# Mutating a minibinder against a MoaD/ThiS family protein

Our target is a MoaD/ThiS family protein from a Chloroflexota bacterium.

Target sequence: MTPDVIATVRIRIRPYADFGRFFSAEPGQTCVVSIEEGATVGDLLEAHGIEASVRVTLGVNNQLAARETQLKDGDNLEVLAPMSGGSTQ

Starting binder: SPAAEARRIMRQTLRDIISNLSDFLEDPSPENRRRVVANLEVLRDQVEGYGRAELLEIVESMERAVYSPNGAFGVLRDVHKLKDALAALDAAD

A model of the two together, with the target as the first chain:
């Protein structure tokens, strides 16, 4: 067996709204992905086609998170639509 | 239809919740919490009048979350759950 060059962590992702299309998941359905140890939420999102310019609201382990938040093996990541004001646009 | 109109009214209340929730996330003061709670009371009345138990369960979850640690995120998650449930009901009409 060839040694793994890069250690990975497994992340449970729960996308909401239409973000499931980036993970081939229905809204609210959980999927599991692997990413490099030390990766951030932003790294994971970009690896799946959600570019840095896309506004999102993020949760890691039931707490509000940012793209800079580092991911650990077994973390739960929730991807939600961005918060917008309750007024018109 | 009356059902579709009721769902539109609930969505407006959800937009109001998001607005006050943004303030609460930024400044978790008792006043900002009270504004979210007031919105939840309106939403509960709307959902009770609508009469779907699954929607009421989500509102009850929001009411518990608003007083919990990191409660603003919990409420926001439940807002998204309710929006998805309303979309499913729209598709069923």
């Amino acid at each position: 067996m060839t040694p793994d060059v890069i250690a990975t962590v497994r992340i449970r992702i729960r996308p909401y709204a239409d973000f499931g299309r980036f993970f081939s998941a229905e809204p609210g359905q959980t999927c599991v992905v692997s990413i490099e140890e030390g990766a951030t939420v932003g790294d994971l999102l970009e690896a799946h086609g959600i570019e840095a310019s896309v506004r999102v609201t993020l949760g890691v382990n039931n707490q509000l998170a940012a793209r800079e938040t580092q991911l650990k093996d077994g973390d739960n990541l929730e991807v939600l639509a961005p918060m917008s004001g309750g007024s018109t646009q | 239809s009356p059902a579709a109109e009721a769902r539109r009214i609930m969505r407006q209340t959800l937009r109001d919740i998001i607005s006050n929730l943004s303030d609460f996330l930024e400044d978790p003061s008792p006043e900002n919490r009270r504004r979210v709670v007031a919105n939840l009371e309106v939403l509960r009345d709307q959902v009770e009048g609508y009469g779907r138990a699954e929607l009421l369960e989500i509102v009850e979850s929001m009411e518990r979350a608003v007083y919990s640690p990191n409660g603003a995120f919990g409420v926001l998650r439940d807002v998204h759950k309710l929006k998805d449930a309303l979309a499913a009901l729209d598709a069923a009409d």

Every structure and binding outcome here is a computational prediction, and none comes from an assay.

## The contacts with target Y16, E78 and M83

We begin with I18→S, S22→A and K81→L. Binder I18 and S22, in helix 1, graze target M83, while K81, in helix 4, rests against target Y16. In this binder, the mutations do not alter predicted binding appreciably, so the starting design remains the running best. All three contacts persist. Leucine probably stands in for the hydrocarbon stem of lysine.

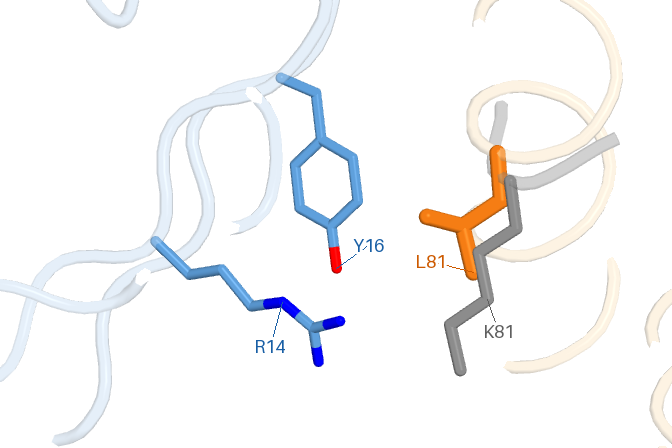
K81→L near target R14 and Y16, with the old side chain gray, the new one orange and target residues blue. Each close-up shows one of several predicted models, with close polar atoms joined by dashes; the text follows the consensus of the predictions, so the two can differ.

Next come S19→K, L25→F and R77→E. Binder S19 has no steady partner, L25 lies against target M83, and R77 hydrogen-bonds to target N62 and forms a salt bridge with target E78. Scored against the running best, this mutant's predicted binding is far worse. It has no reliable docked arrangement. Putting a negative charge beside E78 is a likely cause, though the other mutations may contribute.

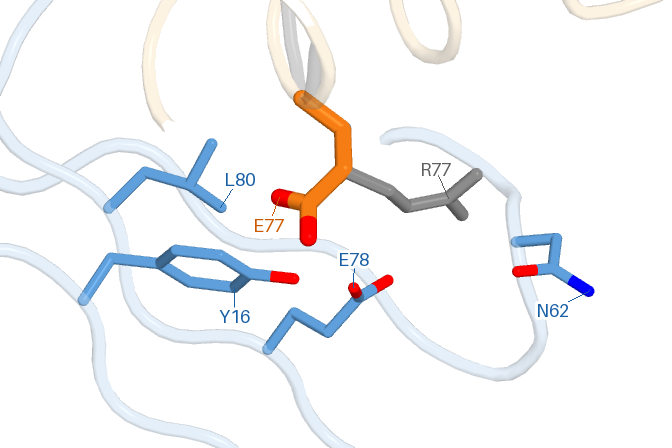
R77→E, laid onto the earlier design's pose, with target Y16, N62, E78 and L80.

Now take N70→Q, F73→M and R77→Y. Binder N70, in a loop, touches target Q63, F73 covers a patch including target L58, G59, L64 and L80, and R77 pairs with target E78. The substitutions sharply reduce predicted affinity, and the binder cannot be placed with confidence. Giving up both the phenyl ring and the salt bridge may remove too much of the interface.

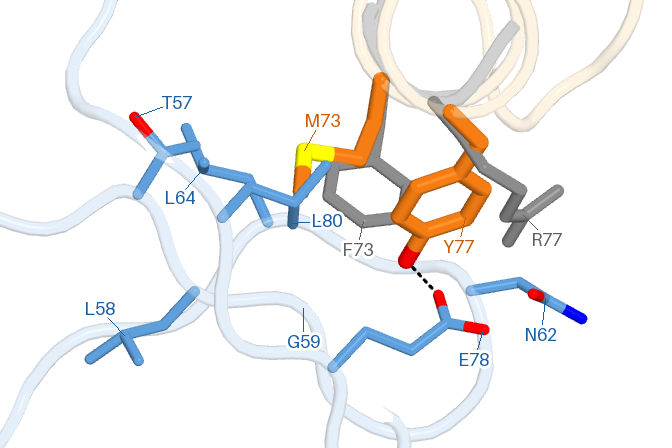
F73→M and R77→Y with target T57, L58, G59, N62, L64, E78 and L80.

## Around target N62

Consider E5→R in helix 1 and G74→L in helix 4, where neither original residue steadily touches the target. Compared with the running best, the pair is predicted to enhance affinity, and we carry both forward. R5 makes no steady contact, but L74 settles against target N62. Binder N70 gains a hydrogen bond to that residue's backbone, while L25 reaches target L64 and F73 reaches target Q63. Leucine plausibly adds contact surface and steadies the helix better than glycine, although it is not tested alone.

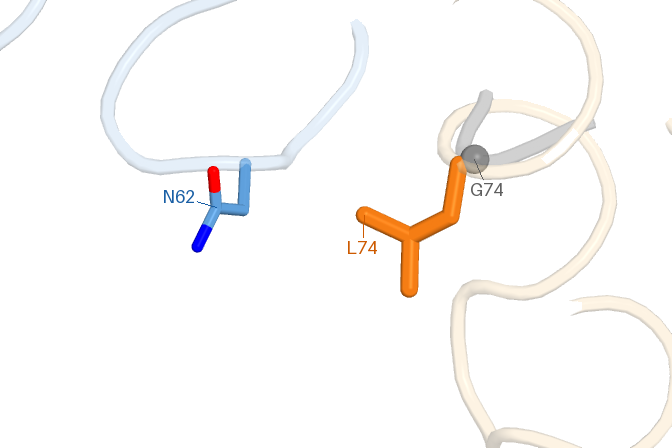
G74→L beside target N62.

N70→H and L74→H replace two residues that meet target N62, with N70 also touching target Q63. Our calculations indicate that they disfavor complex formation, so we keep neither. H70 still touches Q63 but lacks the backbone hydrogen bond, and H74 has no steady contact. This loosened hold on N62 probably explains the decline.

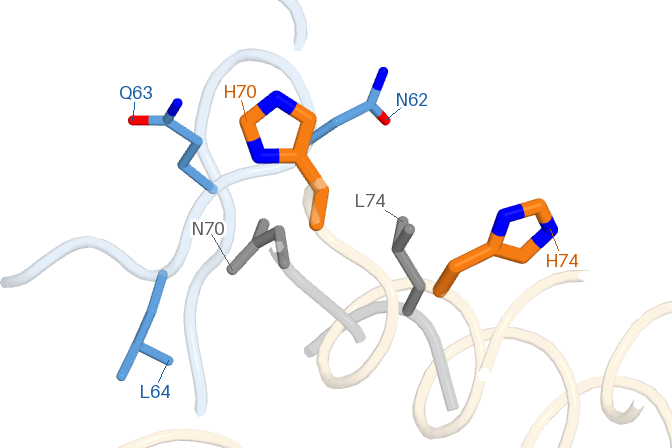
N70→H and L74→H with target N62, Q63 and L64.

## Target M83 and the neighboring strands

In helix 1, we try I18→M, L21→I and D23→E. Binder I18 sits against target M83, L21 brushes it, and D23 has no steady partner. These mutations leave predicted binding about the same, and the running best stands. I21 now leans on M83, M18 only skims target P82 and M83, and E23 stays out of contact. One hydrophobic contact seems to be traded for another.

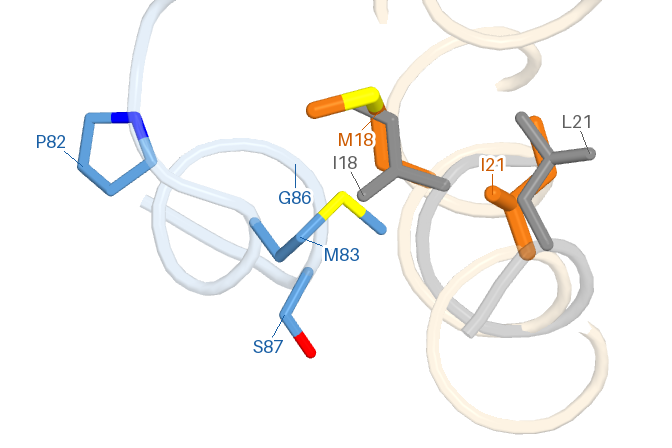
I18→M and L21→I with target P82, M83, G86 and S87.

N70→V, L76→F and R77→K change the binder residues that meet the target's N62 backbone, M83 and E78, respectively. Against the running best, the mutant's computed binding is judged far worse, and no dependable complex emerges. Valine has no side-chain amide for hydrogen bonding, and lysine keeps arginine's charge without its broad hydrogen-bonding group. Either could matter, as could the added bulk at 76.

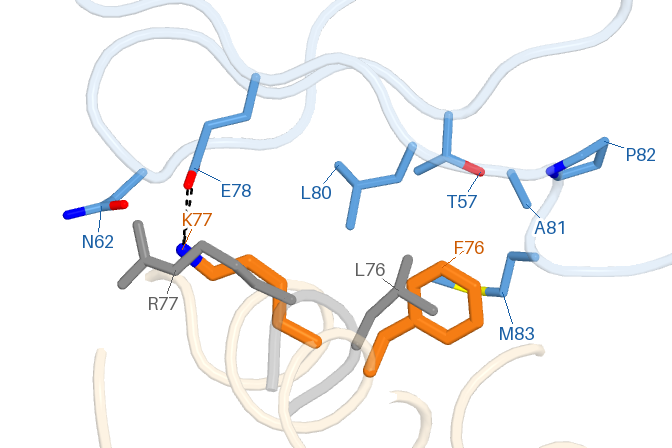
R77→K and L76→F with target T57, N62, E78, L80 and M83.

Now we have L21→Y, S22→Y and K81→D. The first two original residues graze target M83, and K81 touches target Y16. The substitutions reduce predicted affinity. Yet D81 forms a salt bridge with target R14 and a hydrogen bond to Y16, and Y22 lies against M83. Meanwhile Y21 has no steady contact, and the binder loses N70's hydrogen bond, L25's contact with target L64 and L76's with M83. The tyrosines may shift the binder, so we cannot judge the new salt bridge separately.

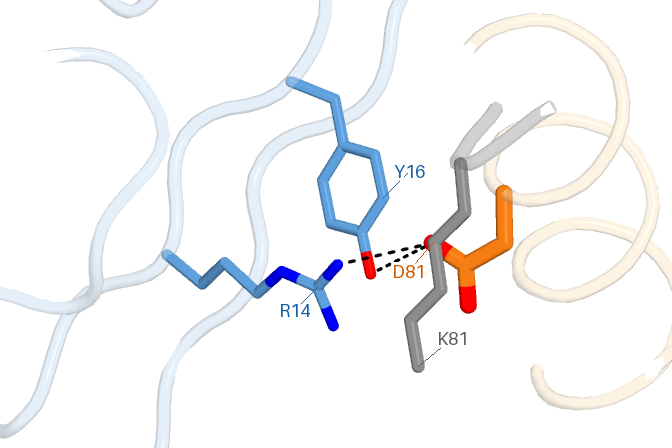
K81→D with target R14 and Y16.

L76→V and K81→T shorten the helix 4 side chains that touch target M83 and Y16. Compared with the running best, they are predicted to reduce affinity. V76 still reaches M83, but T81 only brushes Y16, which binder R77 now contacts. Both replacements branch close to the backbone, so they may suit a helix less well besides offering less reach.

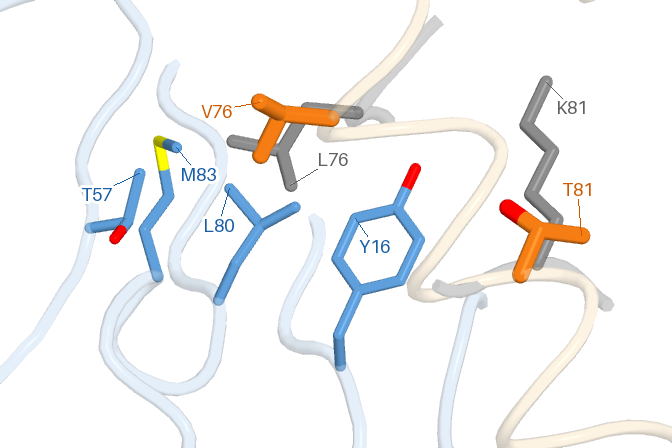
L76→V and K81→T with target Y16, T57, L80 and M83.

## The patch from target T57 to L64 and its edges

Next are L25→P, F73→L and L74→V. Binder L25 touches target L64, F73 spans target G59, N62, Q63, L64 and L80, and L74 meets N62. Our calculations indicate that this combination strongly disfavors complex formation, leaving no trustworthy placement. Proline may distort helix 1, while the smaller side chains at 73 and 74 probably cover less of the target.

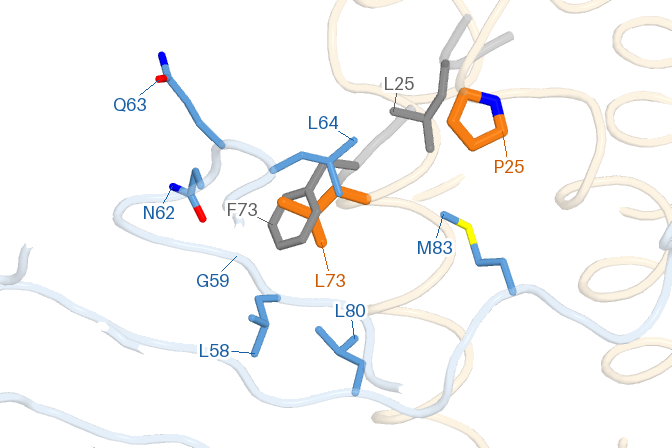
F73→L and L25→P with target L58, G59, N62, Q63, L64, L80 and M83.

We also pair F73→L with L76→M, changing the ring over that patch and the leucine against target M83. In this binder, the pair greatly reduces predicted binding, and the docking is again uncertain. There is no proline to blame this time. That strengthens the suspicion that leucine cannot replace the broad, flat ring, although M76 may share responsibility.

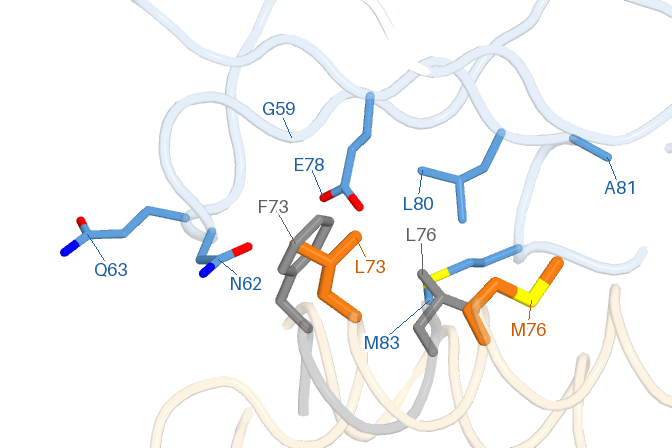
F73→L and L76→M with target G59, N62, Q63, E78, L80 and M83.

Now consider S22→A, L76→Y and A87→V. Binder S22 skims target M83, L76 rests on it, and A87 has no steady contact. Scored against the running best, the mutant is predicted to bind better, and all three mutations are carried forward. Y76 lies against target T57, L80 and M83 and hydrogen-bonds to the backbone of target A81 and P82. Binder F73 gains target T57 and R77 gains target Y16 and L80, although N70 leaves target Q63. Because the contacts at 22 and 87 are unchanged, tyrosine's combination of ring and hydroxyl is the likeliest explanation.

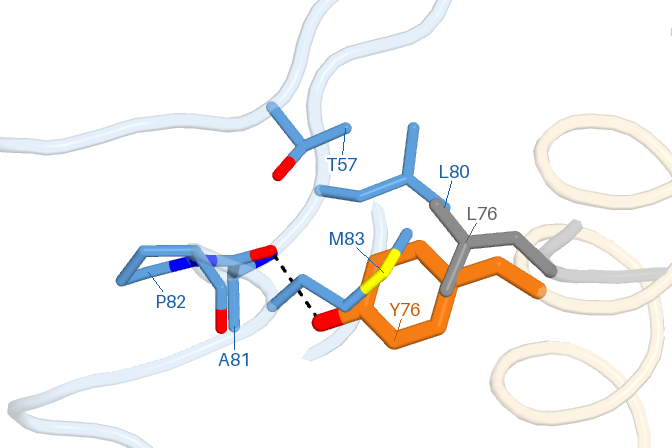
L76→Y with target T57, L80, A81, P82 and M83.

R15→I, I18→P and F73→W come next. Binder R15 brushes target T88 and Q89, I18 brushes target M83, and F73 covers the central patch. These substitutions greatly reduce predicted affinity. W73 covers the patch and extends to target L58 and E78, but I15 and P18 make no steady contacts, and binder K81 ends up near the like-charged target R14. Proline may disrupt helix 1, so we cannot conclude that tryptophan itself is unsuitable.

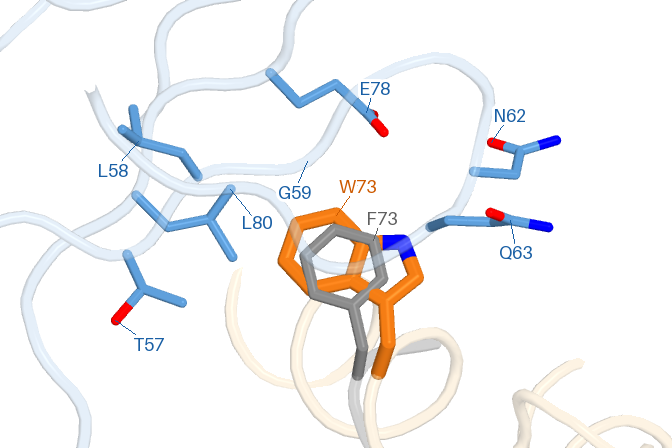
F73→W with target T57, L58, G59, N62, Q63, E78 and L80.

Take L25→Y, R52→D and V79→S. Of the original residues, only L25 steadily touches the target, at L64 and M83. Compared with the running best, this mutant is predicted to enhance affinity, so it takes over. Y25 keeps both partners, and D52 and S79 remain out of contact. The larger ring may cover those hydrophobic side chains better. Still, the contacts do not clearly explain the gain, since F73 loses target L80 and K81 sits near target R14.

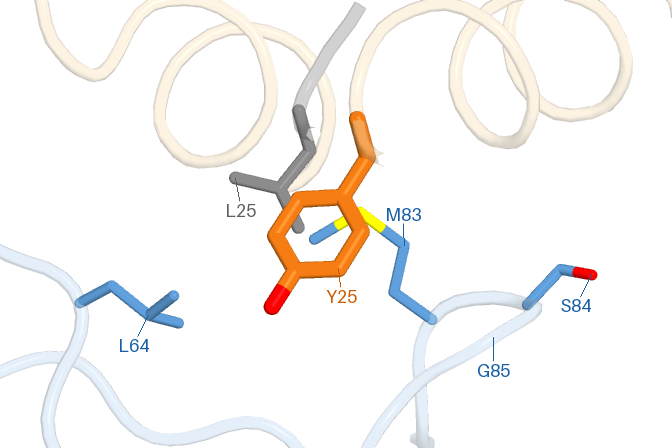
L25→Y with target L64, M83, S84 and G85.

## Along helix 4 and beyond the contact surface

L74→R and D84→F replace the leucine against target N62 and an aspartate that hydrogen-bonds to the backbone of target A17. Our calculations indicate that they disfavor complex formation. R74 only grazes N62, and F84 rests on target P27 without the hydrogen bond. That nonpolar contact, even with F73 regaining target L80, apparently cannot make up for the losses.

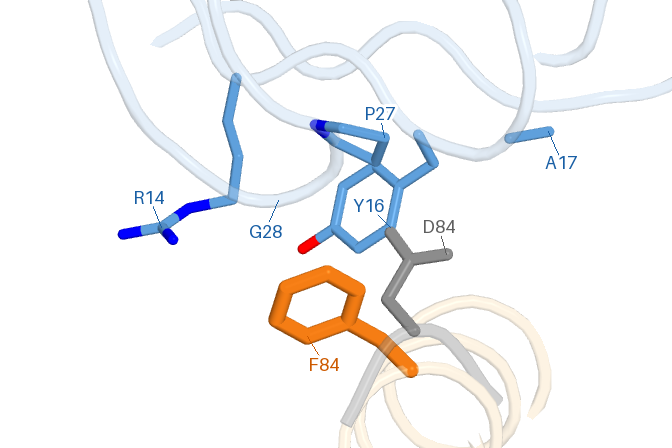
D84→F with target R14, Y16, A17, P27 and G28.

N70→T, R77→T and D84→I alter the binder's polar links to the target's N62, E78 and A17. In this binder, they severely reduce predicted binding, and no convincing bound arrangement remains. Threonine is much shorter than arginine and uncharged, and isoleucine's side chain cannot hydrogen-bond. The binder probably loses several links that orient it.

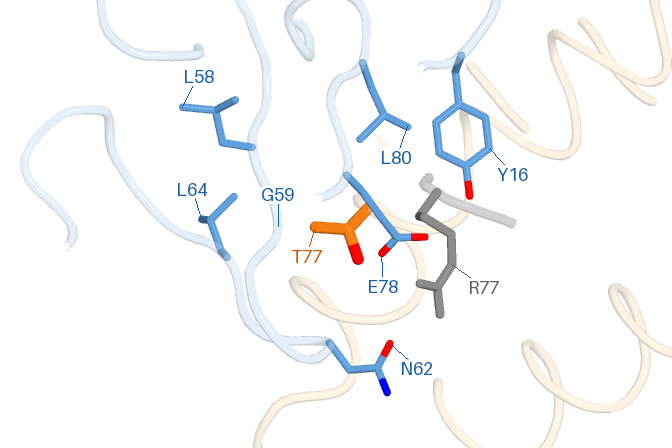
R77→T, laid onto the earlier design's pose, with target Y16, N62, E78 and L80.

Now we try A72→Y, F73→V and Y76→F. Binder A72 skims target M83, F73 covers the central patch, and Y76 bonds to the target backbone at A81 and P82. Against the running best, computed binding is judged far worse, with the binder's position unresolved. Valine removes one ring, phenylalanine removes the other's hydroxyl, and Y72 adds bulk nearby. Any of these could contribute.

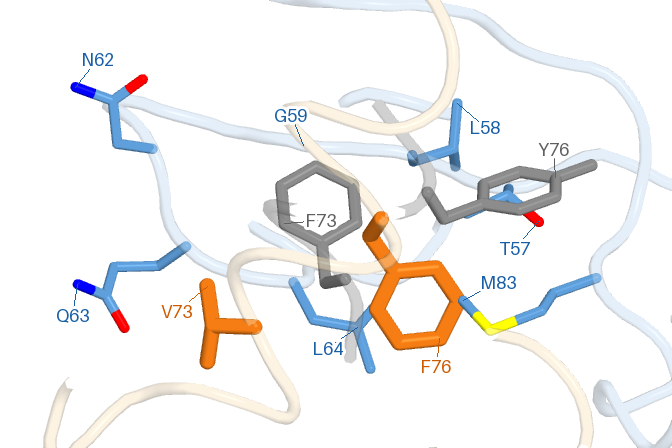
F73→V and Y76→F, laid onto the earlier design's pose, with target T57, L58, G59, N62, L64 and M83.

A38→G in helix 2 and K83→L in helix 4 change binder residues with no steady target contact. The substitutions enhance predicted affinity, and both join the running best. Neither new residue steadily touches the target either. The contacts offer no explanation, though an effect on the binder's own fold is possible.

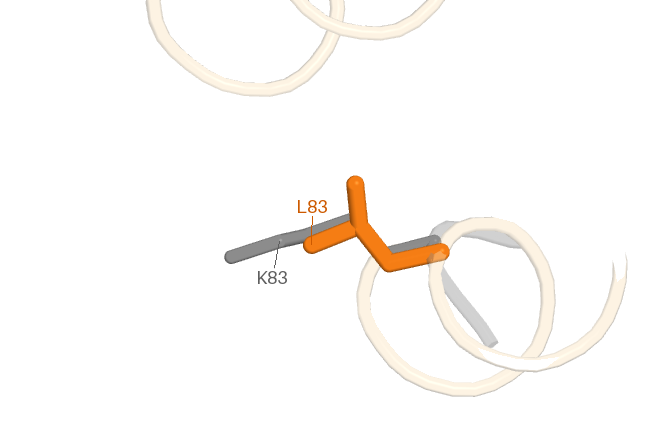
K83→L, with no target residue close enough to be drawn.

Consider H80→F and L82→I. Binder H80 lies against target Y16 and L80, while L82 has no steady partner. Compared with the running best, the pair is predicted to preserve affinity, and we do not adopt it. F80 keeps both contacts and adds target A17, binder K81 meets Y16, and I82 stays out of contact. Either flat ring appears to suit position 80.

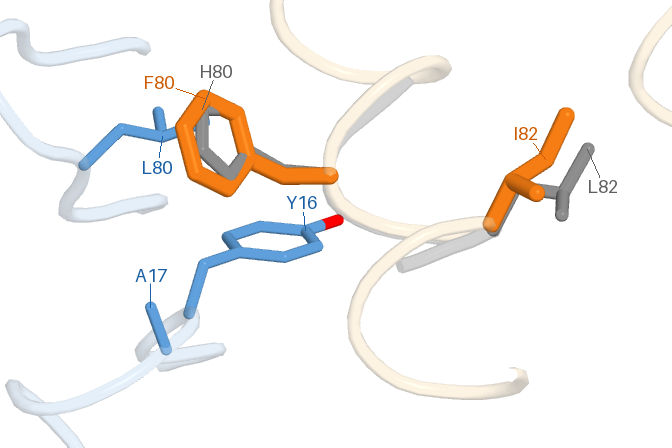
H80→F and L82→I with target Y16, A17 and L80.

## What this target wants from a binder

The best design overall carries E5→R, S22→A, L25→Y, A38→G, R52→D, G74→L, L76→Y, V79→S, K83→L and A87→V. It is predicted to bind far better than the starting design, with a confidently modelled interface.

Final binder: SPAARARRIMRQTLRDIISNLADFYEDPSPENRRRVVGNLEVLRDQVEGYGDAELLEIVESMERAVYSPNGAFLVYRDSHKLLDALVALDAAD

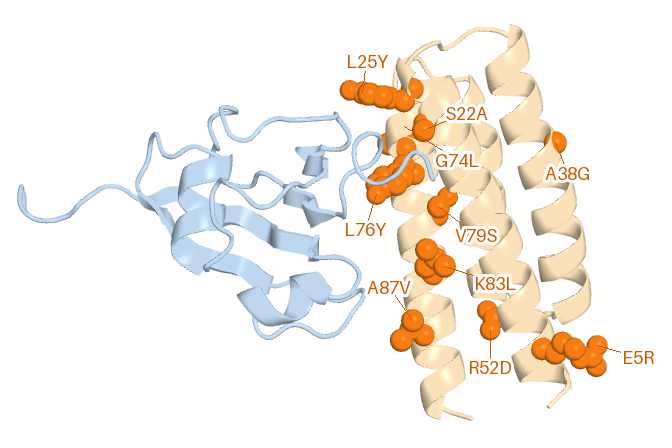
The whole final complex, with the target pale blue, the binder pale orange and side chains that differ from the start as orange spheres.

The predictions favor an interface carried by helix 4. They favor phenylalanine at binder position 73, over target T57 to G59 and N62 to L64, and tyrosine at 76, combining nonpolar contact with hydrogen bonds to the target backbone at A81 and P82. Arginine at 77 supplies a salt bridge to target E78 and a hydrogen bond to target N62. Every mutant that replaces F73 or R77 fares far worse in the calculations, though always with other mutations present.

Around this core, the predictions favor asparagine at 70 and leucine at 74 to hold target N62, and tyrosine at 25 against target L64 and M83. Histidine or phenylalanine serves at 80, and aspartate at 84 bonds to the target backbone at A17 and G28. Position 81 is unsettled, since its lysine ends up beside the positive target R14 and no mutant replacing it improves predicted binding.

The predictions argue against smaller, nonaromatic side chains at 73, losing arginine at 77, prolines in helix 1, and trading backbone hydrogen bonds for bulk. A new contact tends to pay off in these models only when the established ones around it largely survive.